# Editing a nanobody against a dioxygenase ferredoxin subunit

The target was the probable 3-phenylpropionate dioxygenase ferredoxin subunit.

Target sequence: MSETWTFVCADGELLPSEMKTVWDEVTATPIVVFNFDGHFYALEDRCSHEDYELSPGTFDGATGSIECVLHGARFDVRDGRALCAPAYGPVTKFPVKFQHGGVWTRDDRG

Starting nanobody, numbered sequentially along the chain: EVQLVESGGGLVQAGGFLRLSCELRGSISSTGVTAWFRQAPGKEREFVAGMGSRPYYKEFVKGRFTISRDNAKSTVYLQMSSLKPEDTAIYFCARRKEGVESIGGSGGFYWGRGTQVTVSS

Computed backbone of the complex, before any changes:
């Protein structure tokens, strides 16, 4: 049916090594969006290790990793894959689109 | 059809300067980021500078490179100064691609073919 996209920011507003959270109102899903070296990636804002928000963690814009605050689980922002213990499962990734000079994302799970 | 045409690369001595140009051709939105990336031999392509509403830079070029835009000519420039041998790379112009859904993707840009910059010591 309808594919409702959530506005994140104007293109050029979220700078390299920065991240921003948004809420997908259709699915009630928190999403964190990263600018990794000029490329945008979106993940569910939930650490798969601790079931805690991912966005309070540290985004390393040089390596493209996000580290969860509780036990230091680390994930690749590009695809959500676990990078080291204690992480053992991936974080869900979501699509990004650019439209009307803005950055958009959505929870595309069925 | 969108096309990005880079020019201005070449061979230069350390400490020298170059100005790269990227002409945007085709049916392109007036909004969106235009950026410069570079790729040195054996390395991954990396972001250098971008022009959205304002210019922004990776730390390793800040104070040495300046990105600017001439909307009348549909052209974005990268003015490079205080060049170092480690700046040697193919420099690519990139323009944000609109309307394309990308999952985990770097496919959000149109890319130019690149222009070689070689800085000799």
């Amino acid at each position: 049916m309808s594919e409702t996209w959530t506005f994140v920011c104007a293109d050029g507003e979220l700078l390299p090594s920065e991240m921003k959270t948004v809420w997908d109102e259709v699915t009630a899903t928190p999403i964190v969006v990263f600018n990794f070296d000029g490329h945008f990636y979106a993940l569910e804002d939930r650490c798969s290790h601790e079931d805690y928000e991912l966005s309070p963690g540290t985004f390393d814009g040089a390596t493209g990793s996000i580290e969860c605050v509780l036990h230091g689980a680390r994930f690749d922002v590009r695809d959500g894959r676990a990078l080291c213990a204690p992480a053992y499962g991936p974080v869900t990734k979501f699509p990004v689109k650019f439209q009307h000079g803005g950055v958009w994302t959505r929870d595309d799970r069925g | 059809e969108v096309q990005l045409v880079e020019s201005g690369g070449g061979l230069v001595q350390a400490g020298g300067f170059l100005r790269l140009s990227c002409e945007l051709r085709g049916s392109i939105s007036s909004t969106g980021v235009t950026a410069w990336f570079r790729q040195a031999p054996g390395k991954e392509r990396e972001f250098v500078a971008g022009m959205g509403s304002r210019p922004y830079y990776k730390e390793f070029v800040k104070g040495r490179f300046t990105i600017s835009r001439d909307n009348a000519k549909s052209t974005v420039y990268l003015q490079m100064s205080s060049l170092k041998p480690e700046d040697t790379a193919i420099y690519f112009c990139a323009r944000r691609k609109e309307g394309v859904e990308s999952i985990g993707g770097s496919g959000g840009f149109y890319w130019g073919r690149g222009t070689q910059v070689t800085v000799s010591s």

All structures and binding effects described here came from computation, not measurement.

## Trial 1: G to L at position 99

In the starting design, the first incumbent, CDR3 residue G99 hydrogen-bonded through its backbone to target F98 and Q99. Under this edit, predicted affinity moved sharply downward. No reliable binding pose emerged, possibly because leucine could not fit where glycine had brought the backbones together.

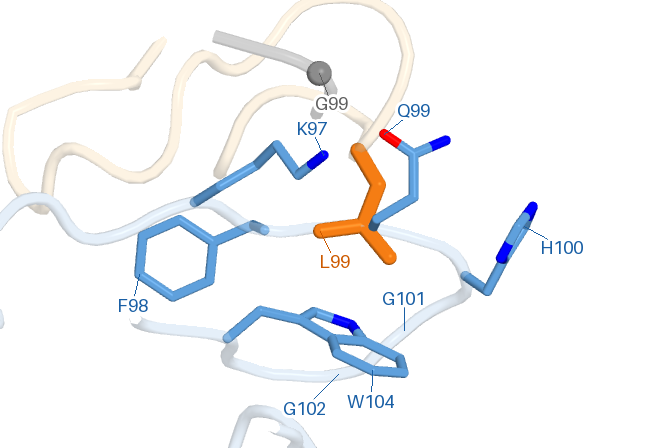
G to L at position 99, overlaid on the incumbent's pose, with the old residue gray, the new one orange and target residues including F98 and Q99 blue. These views use one predicted model apiece and draw its polar contacts as dashes; a bond that most other predictions lack is treated as absent in the text.

## Trial 2: E to R at position 98, S to W at 102, I to N at 103

In CDR3, E98 lay against target F98 and Q99 and hydrogen-bonded to the H100 and G101 backbone. Binder S102 paired backbones with target V96, while I103 touched target K93 and P95. Modelled binding showed a loss relative to the incumbent. The nanobody docked differently, with R98 against target D51, W102 against target R109 and N103 lacking a stable partner. The edits together probably undermined the loop's original fit.

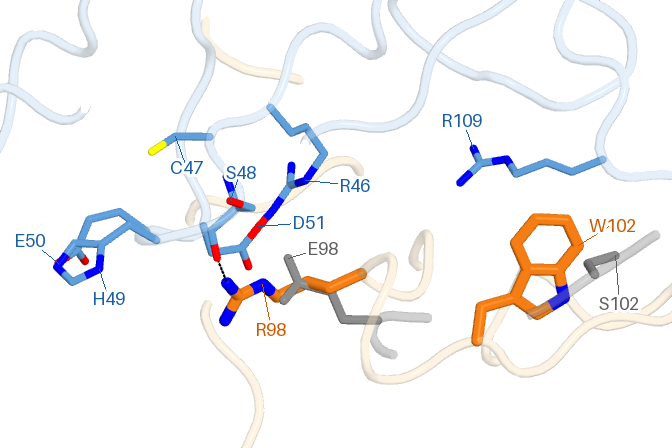
E to R at position 98 and S to W at 102 near target D51 and R109, with the incumbent overlaid on the new pose.

## Trial 3: Y to K at position 56

Y56 in CDR2 rested against target G12, L15 and P16. Lysine was predicted to strongly disfavor complex formation. The variant could not be placed reliably, and a flexible, charged chain was probably a poor substitute for a ring on this nonpolar patch.

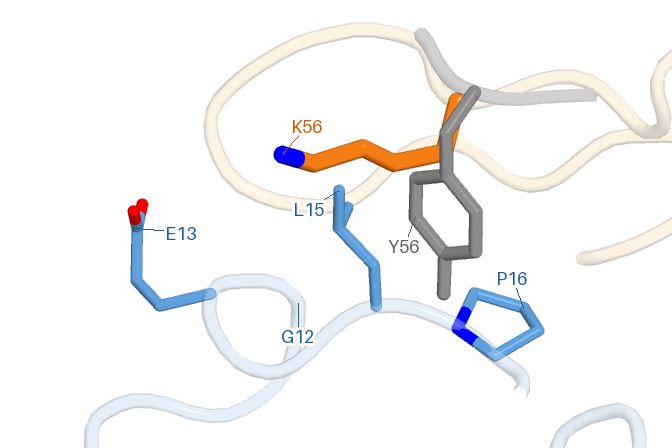
Y to K at position 56 beside target G12, L15 and P16.

## Trial 4: E to G at position 101

E101 in CDR3 touched target W5 and formed a salt bridge with target R106, though it also sat near the like charge of target E3. With glycine, computed affinity fell steeply, and no dependable pose remained. Losing those contacts and loosening the loop may have outweighed any relief from repulsion.

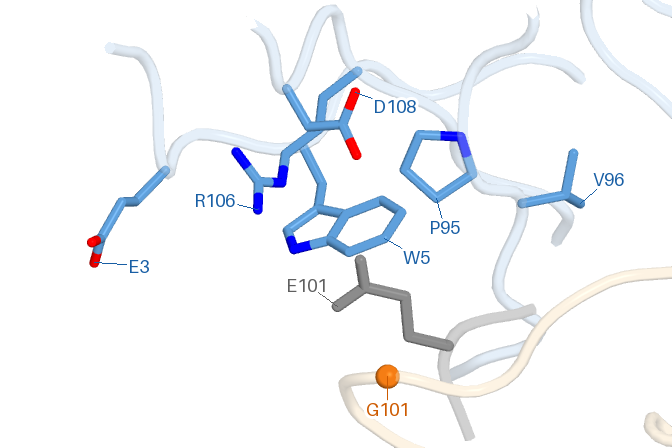
E to G at position 101 near target E3, W5 and R106.

## Trial 5: F to W at position 109

F109 in CDR3 leaned on target H39. The predicted result for tryptophan was a gain in binding over the incumbent, and the edit was carried forward. W109 hydrogen-bonded to the backbone of target G38, while binder R96 lost its own bond to that residue. The indole NH, a donor that phenylalanine lacks, may have helped, although this exchange of bonds did not fully explain the gain.

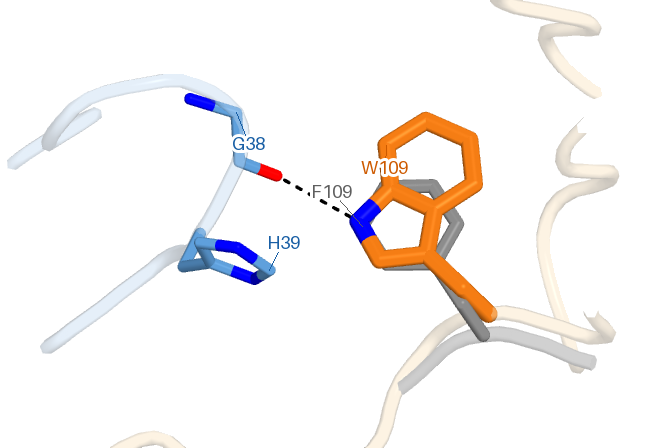
F to W at position 109 beside target G38 and H39.

## Trial 6: V to K at position 33, R to K at 96, G to T at 105

V33 in CDR1 contacted target D11, including through a backbone hydrogen bond. In CDR3, R96 formed a salt bridge with D11 and lay against target F40 and F98, while G105 grazed target H39, F40 and Y41. The combination was predicted to heavily disfavor the complex, and it yielded no trustworthy pose. Lysine kept arginine's charge without its flat guanidinium group, but either other edit could also have been responsible.

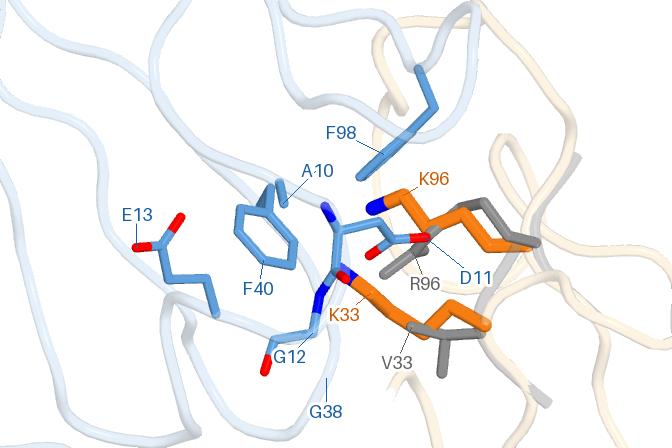
R to K at position 96 and V to K at 33, overlaid on the incumbent's pose near target D11, F40 and F98.

## Trial 7: T to S at position 31, Y to R at 56, E to P at 98

T31 in CDR1 hydrogen-bonded to the target G101 backbone, Y56 covered the patch around target L15, and E98 held the target's F98 to G101 stretch. Under these edits, expected affinity dropped a long way. With no credible pose to inspect, the plausible costs were a charge on the nonpolar patch and the removal of glutamate's hydrogen bonds.

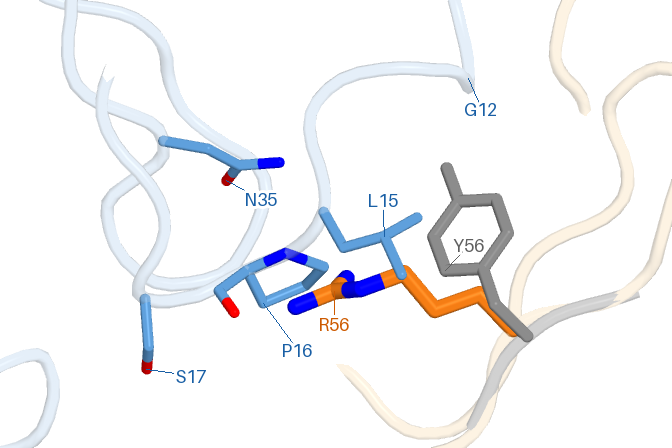
Y to R at position 56, overlaid on the incumbent's pose near target G12, L15 and P16.

## Trial 8: I to Y at position 103, G to M at 108, W to V at 109

Within CDR3, I103 touched target K93, G108 brushed target F98, and W109 bonded to the target G38 backbone. Computed binding showed a large loss against the incumbent. Y103 reached target K93, F94 and P95 and hydrogen-bonded to target D108, but M108 and V109 found no lasting partners. Binder G105 and S106 gained contacts, while T31, F37 and Y56 lost some. The new interactions apparently could not repay the disruption elsewhere.

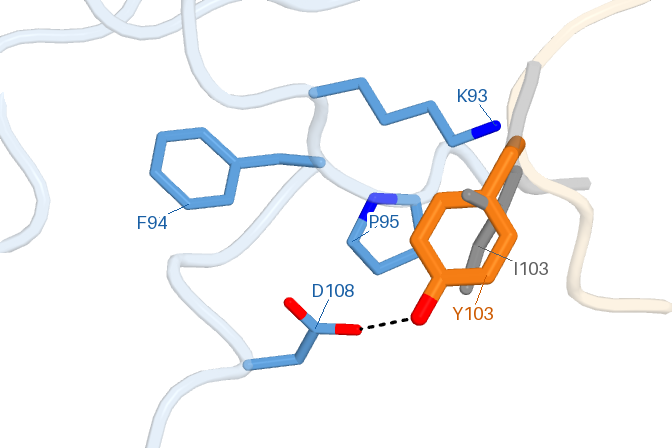
I to Y at position 103 among target K93, F94, P95 and D108.

## Trial 9: R to Y at position 96, V to D at 100, S to N at 102

In CDR3, R96 paired with target D11, V100 skimmed target V96 and K97, and S102 shared a backbone hydrogen bond with V96. In the model, these edits strongly disfavored association and left the pose uncertain. Removing the salt bridge was one likely cost, though this trial did not isolate it.

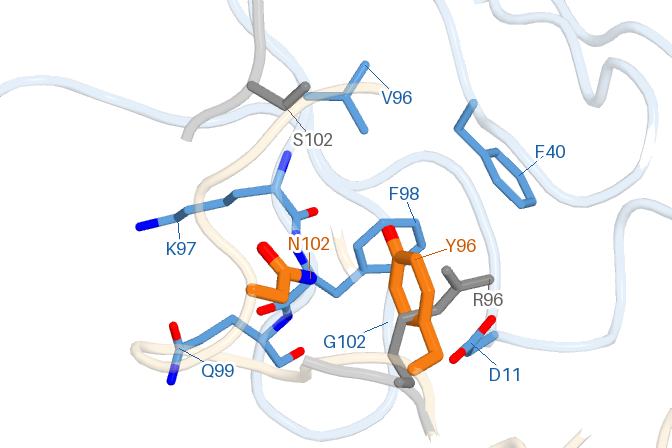
R to Y at position 96 and S to N at 102, overlaid on the incumbent's pose near target D11, V96 and F98.

## Trial 10: T to L at position 31, R to N at 96, K to R at 97

Binder T31 bonded to the target G101 backbone, R96 bridged to target D11, and its CDR3 neighbor K97 only just reached target F98. Predicted affinity moved far downward, with no convincing pose. Leucine lacked threonine's hydroxyl and asparagine lacked arginine's charge and reach, so either could have removed an anchor.

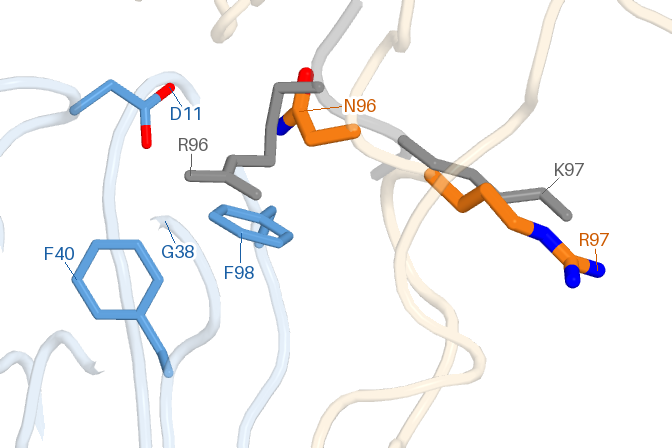
R to N at position 96 and K to R at 97 near target D11, F40 and F98.

## Trial 11: G to S at position 32, R to K at 96, G to I at 104

G32 in CDR1 and G104 in CDR3 lightly touched target D11 and Y41, respectively, and R96 lay among target D11, F40 and F98. The result was a large loss in modelled binding, without a reliable pose. This second loss involving lysine hinted that charge alone was insufficient at position 96, but both variants also replaced glycines.

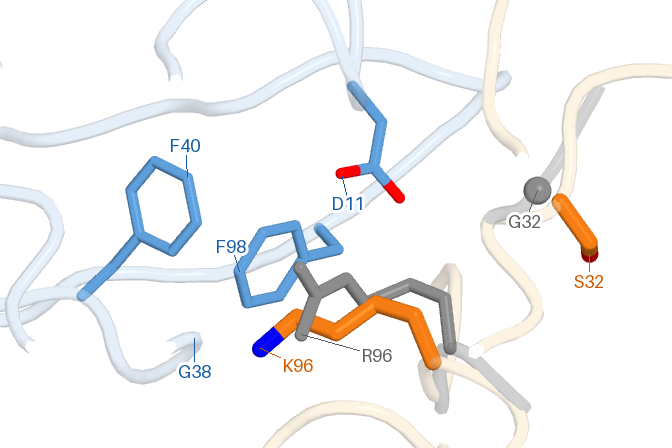
R to K at position 96 and G to S at 32, overlaid on the incumbent's pose near target D11, F40 and F98.

## Trial 12: G to D at position 32, E to P at 98, G to P at 104

Binder G32 and G104 made glancing contact with target D11 and Y41, while E98 bonded to the target H100 and G101 backbone. The set was predicted to greatly disfavor complex formation. The pose shifted, leaving P98 grazing target F98 and D32 and P104 without steady partners. Binder V100 and E101 gained contacts, but T31 and F47 lost hydrogen bonds. The prolines may have forced CDR3 into a less suitable shape.

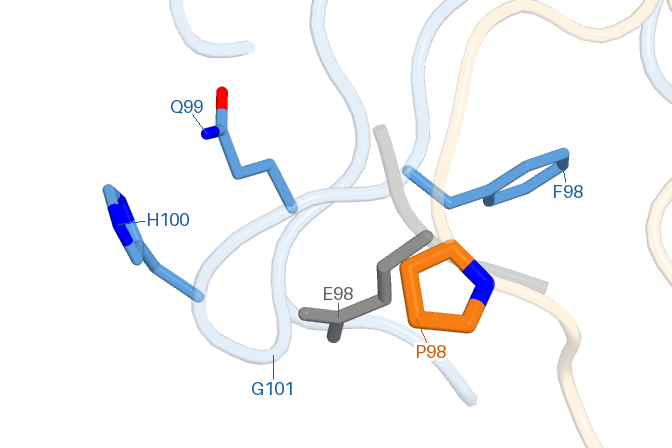
E to P at position 98 beside target F98 through G101.

## Trial 13: G to L at position 32, Y to F at 56, E to Y at 98

Binder G32 bordered target D11, Y56 covered target G12, L15 and P16, and E98 engaged target F98 through G101. Under these edits, computed affinity moved downward. L32 had no consistent partner, and F56 kept only target P16. Y98 still lay along the same target stretch but hydrogen-bonded to target D11 instead. New contacts from binder S53 and R54 apparently did not offset the lost polar interactions, including those of binder T31, F47 and E101.

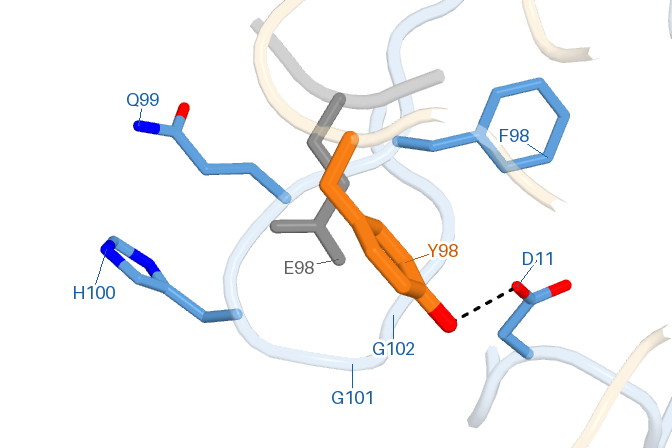
E to Y at position 98 near target D11, F98, Q99 and G101.

## Trial 14: G to V at position 32, E to S at 98, V to M at 100

Binder G32 brushed target D11, E98 bonded to target H100 and G101, and V100 skirted target V96 and K97. Predicted binding fell far short of the incumbent's. In a shifted pose, S98 faintly contacted target R46 and D51, V32 and M100 held nothing steadily, and binder T31, F37 and F47 lost interactions. Serine may have been too short to take over glutamate's role.

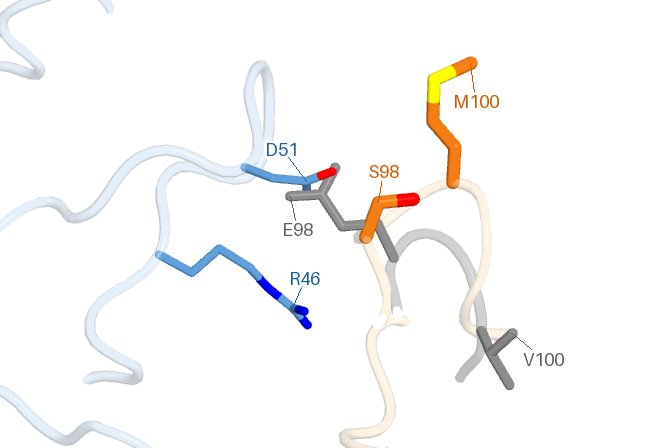
E to S at position 98 and V to M at 100, with target R46 and D51 and the incumbent overlaid on the new pose.

## Trial 15: R to Y at position 96

Binder R96 combined a salt bridge to target D11 with packing against target F40 and F98. Tyrosine alone was predicted to strongly disfavor the complex, and no dependable pose was found. This isolated the position and suggested that an aromatic ring could not replace a long, positive side chain able to reach the aspartate.

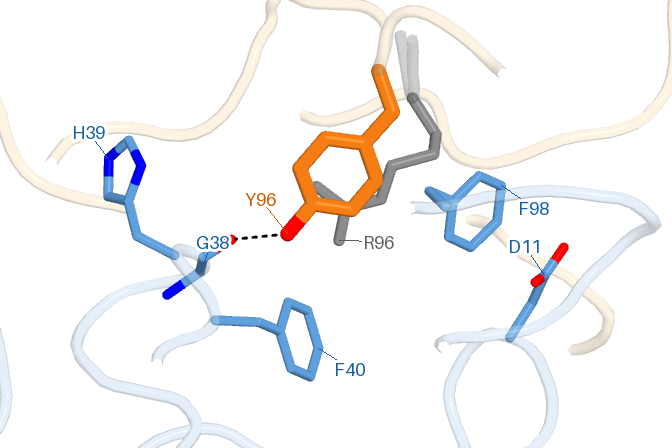
R to Y at position 96 among target D11, F40 and F98.

## Trial 16: I to V at position 103, G to S at 104, S to P at 106

In CDR3, I103 touched target K93, G104 grazed target Y41, and S106 had no persistent partner. Under these edits, predicted affinity moved upward, and the variant became the incumbent.

V103 paired backbones with target V96 and lay against target F98. S104 nestled against target Y41 and V96 and hydrogen-bonded to target K93, while P106 met target H39. Binder G105 gained a backbone bond with target F40. The bond to target G38 passed from W109 back to R96, which lost its packing against target D11 but kept the salt bridge. The loop probably fitted the target's strands more closely, perhaps stiffened by proline, though no single edit could be credited.

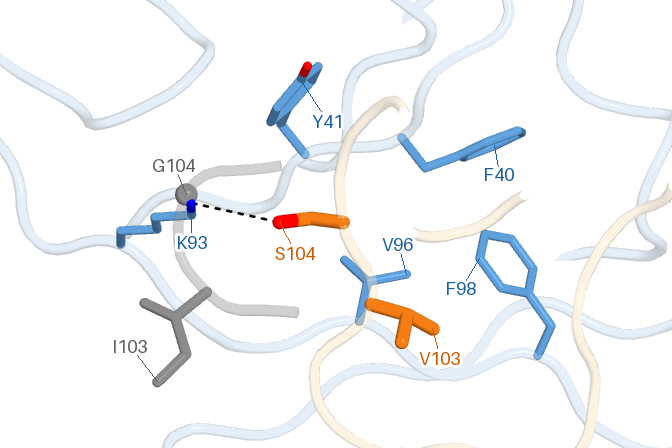
I to V at position 103 and G to S at 104 near target Y41, K93, V96 and F98, with the previous design overlaid on the new pose.

## Trial 17: K to E at position 58, E to Q at 98, G to N at 105

K58 in CDR2 formed a salt bridge with target D37, E98 bonded to the target H100 and G101 backbone, and G105 paired backbones with target F40. Computed binding showed a large loss relative to the incumbent, and the pose was unresolved. Repulsion from D37 was a plausible cause, as were weaker hydrogen bonds at position 98 and crowding at 105.

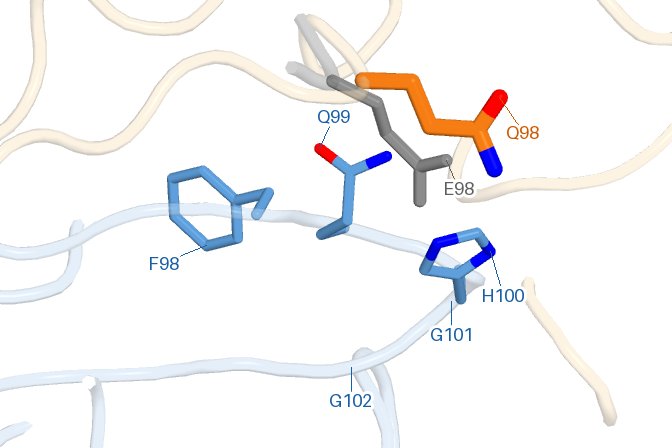
E to Q at position 98, overlaid on the incumbent's pose beside target F98 through G102.

## The final design and what the target favored

The best design came from trial 16 and carried F to W at position 109, I to V at 103, G to S at 104 and S to P at 106. It was predicted to bind far better than the start, with a confidently modelled interface.

Final sequence: EVQLVESGGGLVQAGGFLRLSCELRGSISSTGVTAWFRQAPGKEREFVAGMGSRPYYKEFVKGRFTISRDNAKSTVYLQMSSLKPEDTAIYFCARRKEGVESVSGPGGWYWGRGTQVTVSS

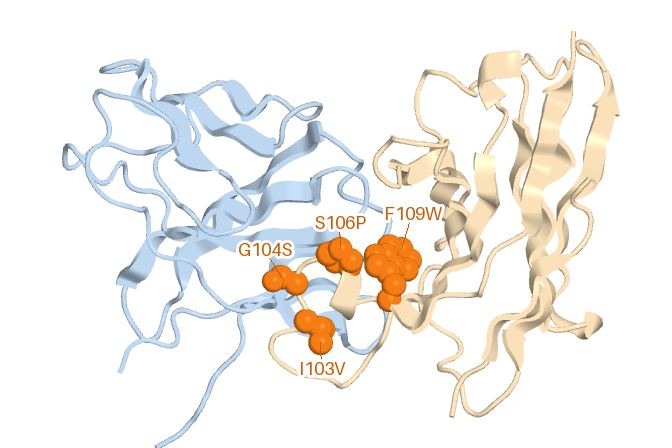
The final complex, with the target pale blue, the binder pale orange and side chains that differ from the start as orange spheres.

The predictions favored a CDR3 lying close along the target's strands, with backbone bonds from G99 to target F98, from S102 and V103 to target V96, and from G105 to target F40. Compact residues suited this stretch, including S104, whose hydroxyl could reach target K93. Binder P106 and W109 joined framework F37 and W111 around target H39, to which W109 now hydrogen-bonded.

The favored designs also kept arginine at 96 for target D11, lysine at 58 for target D37, glutamate at 98 and threonine at 31 for the backbone around target G101, and glutamate at 101 beside target W5. Aromatic Y56 and framework F47 covered the area around target P16.

The clearest things to avoid were leucine at 99, lysine at 56, glycine at 101 and tyrosine at 96, each of which sharply lowered predicted binding by itself. Every variant that replaced binder E98 or G32 also fared worse, although those edits always came with others.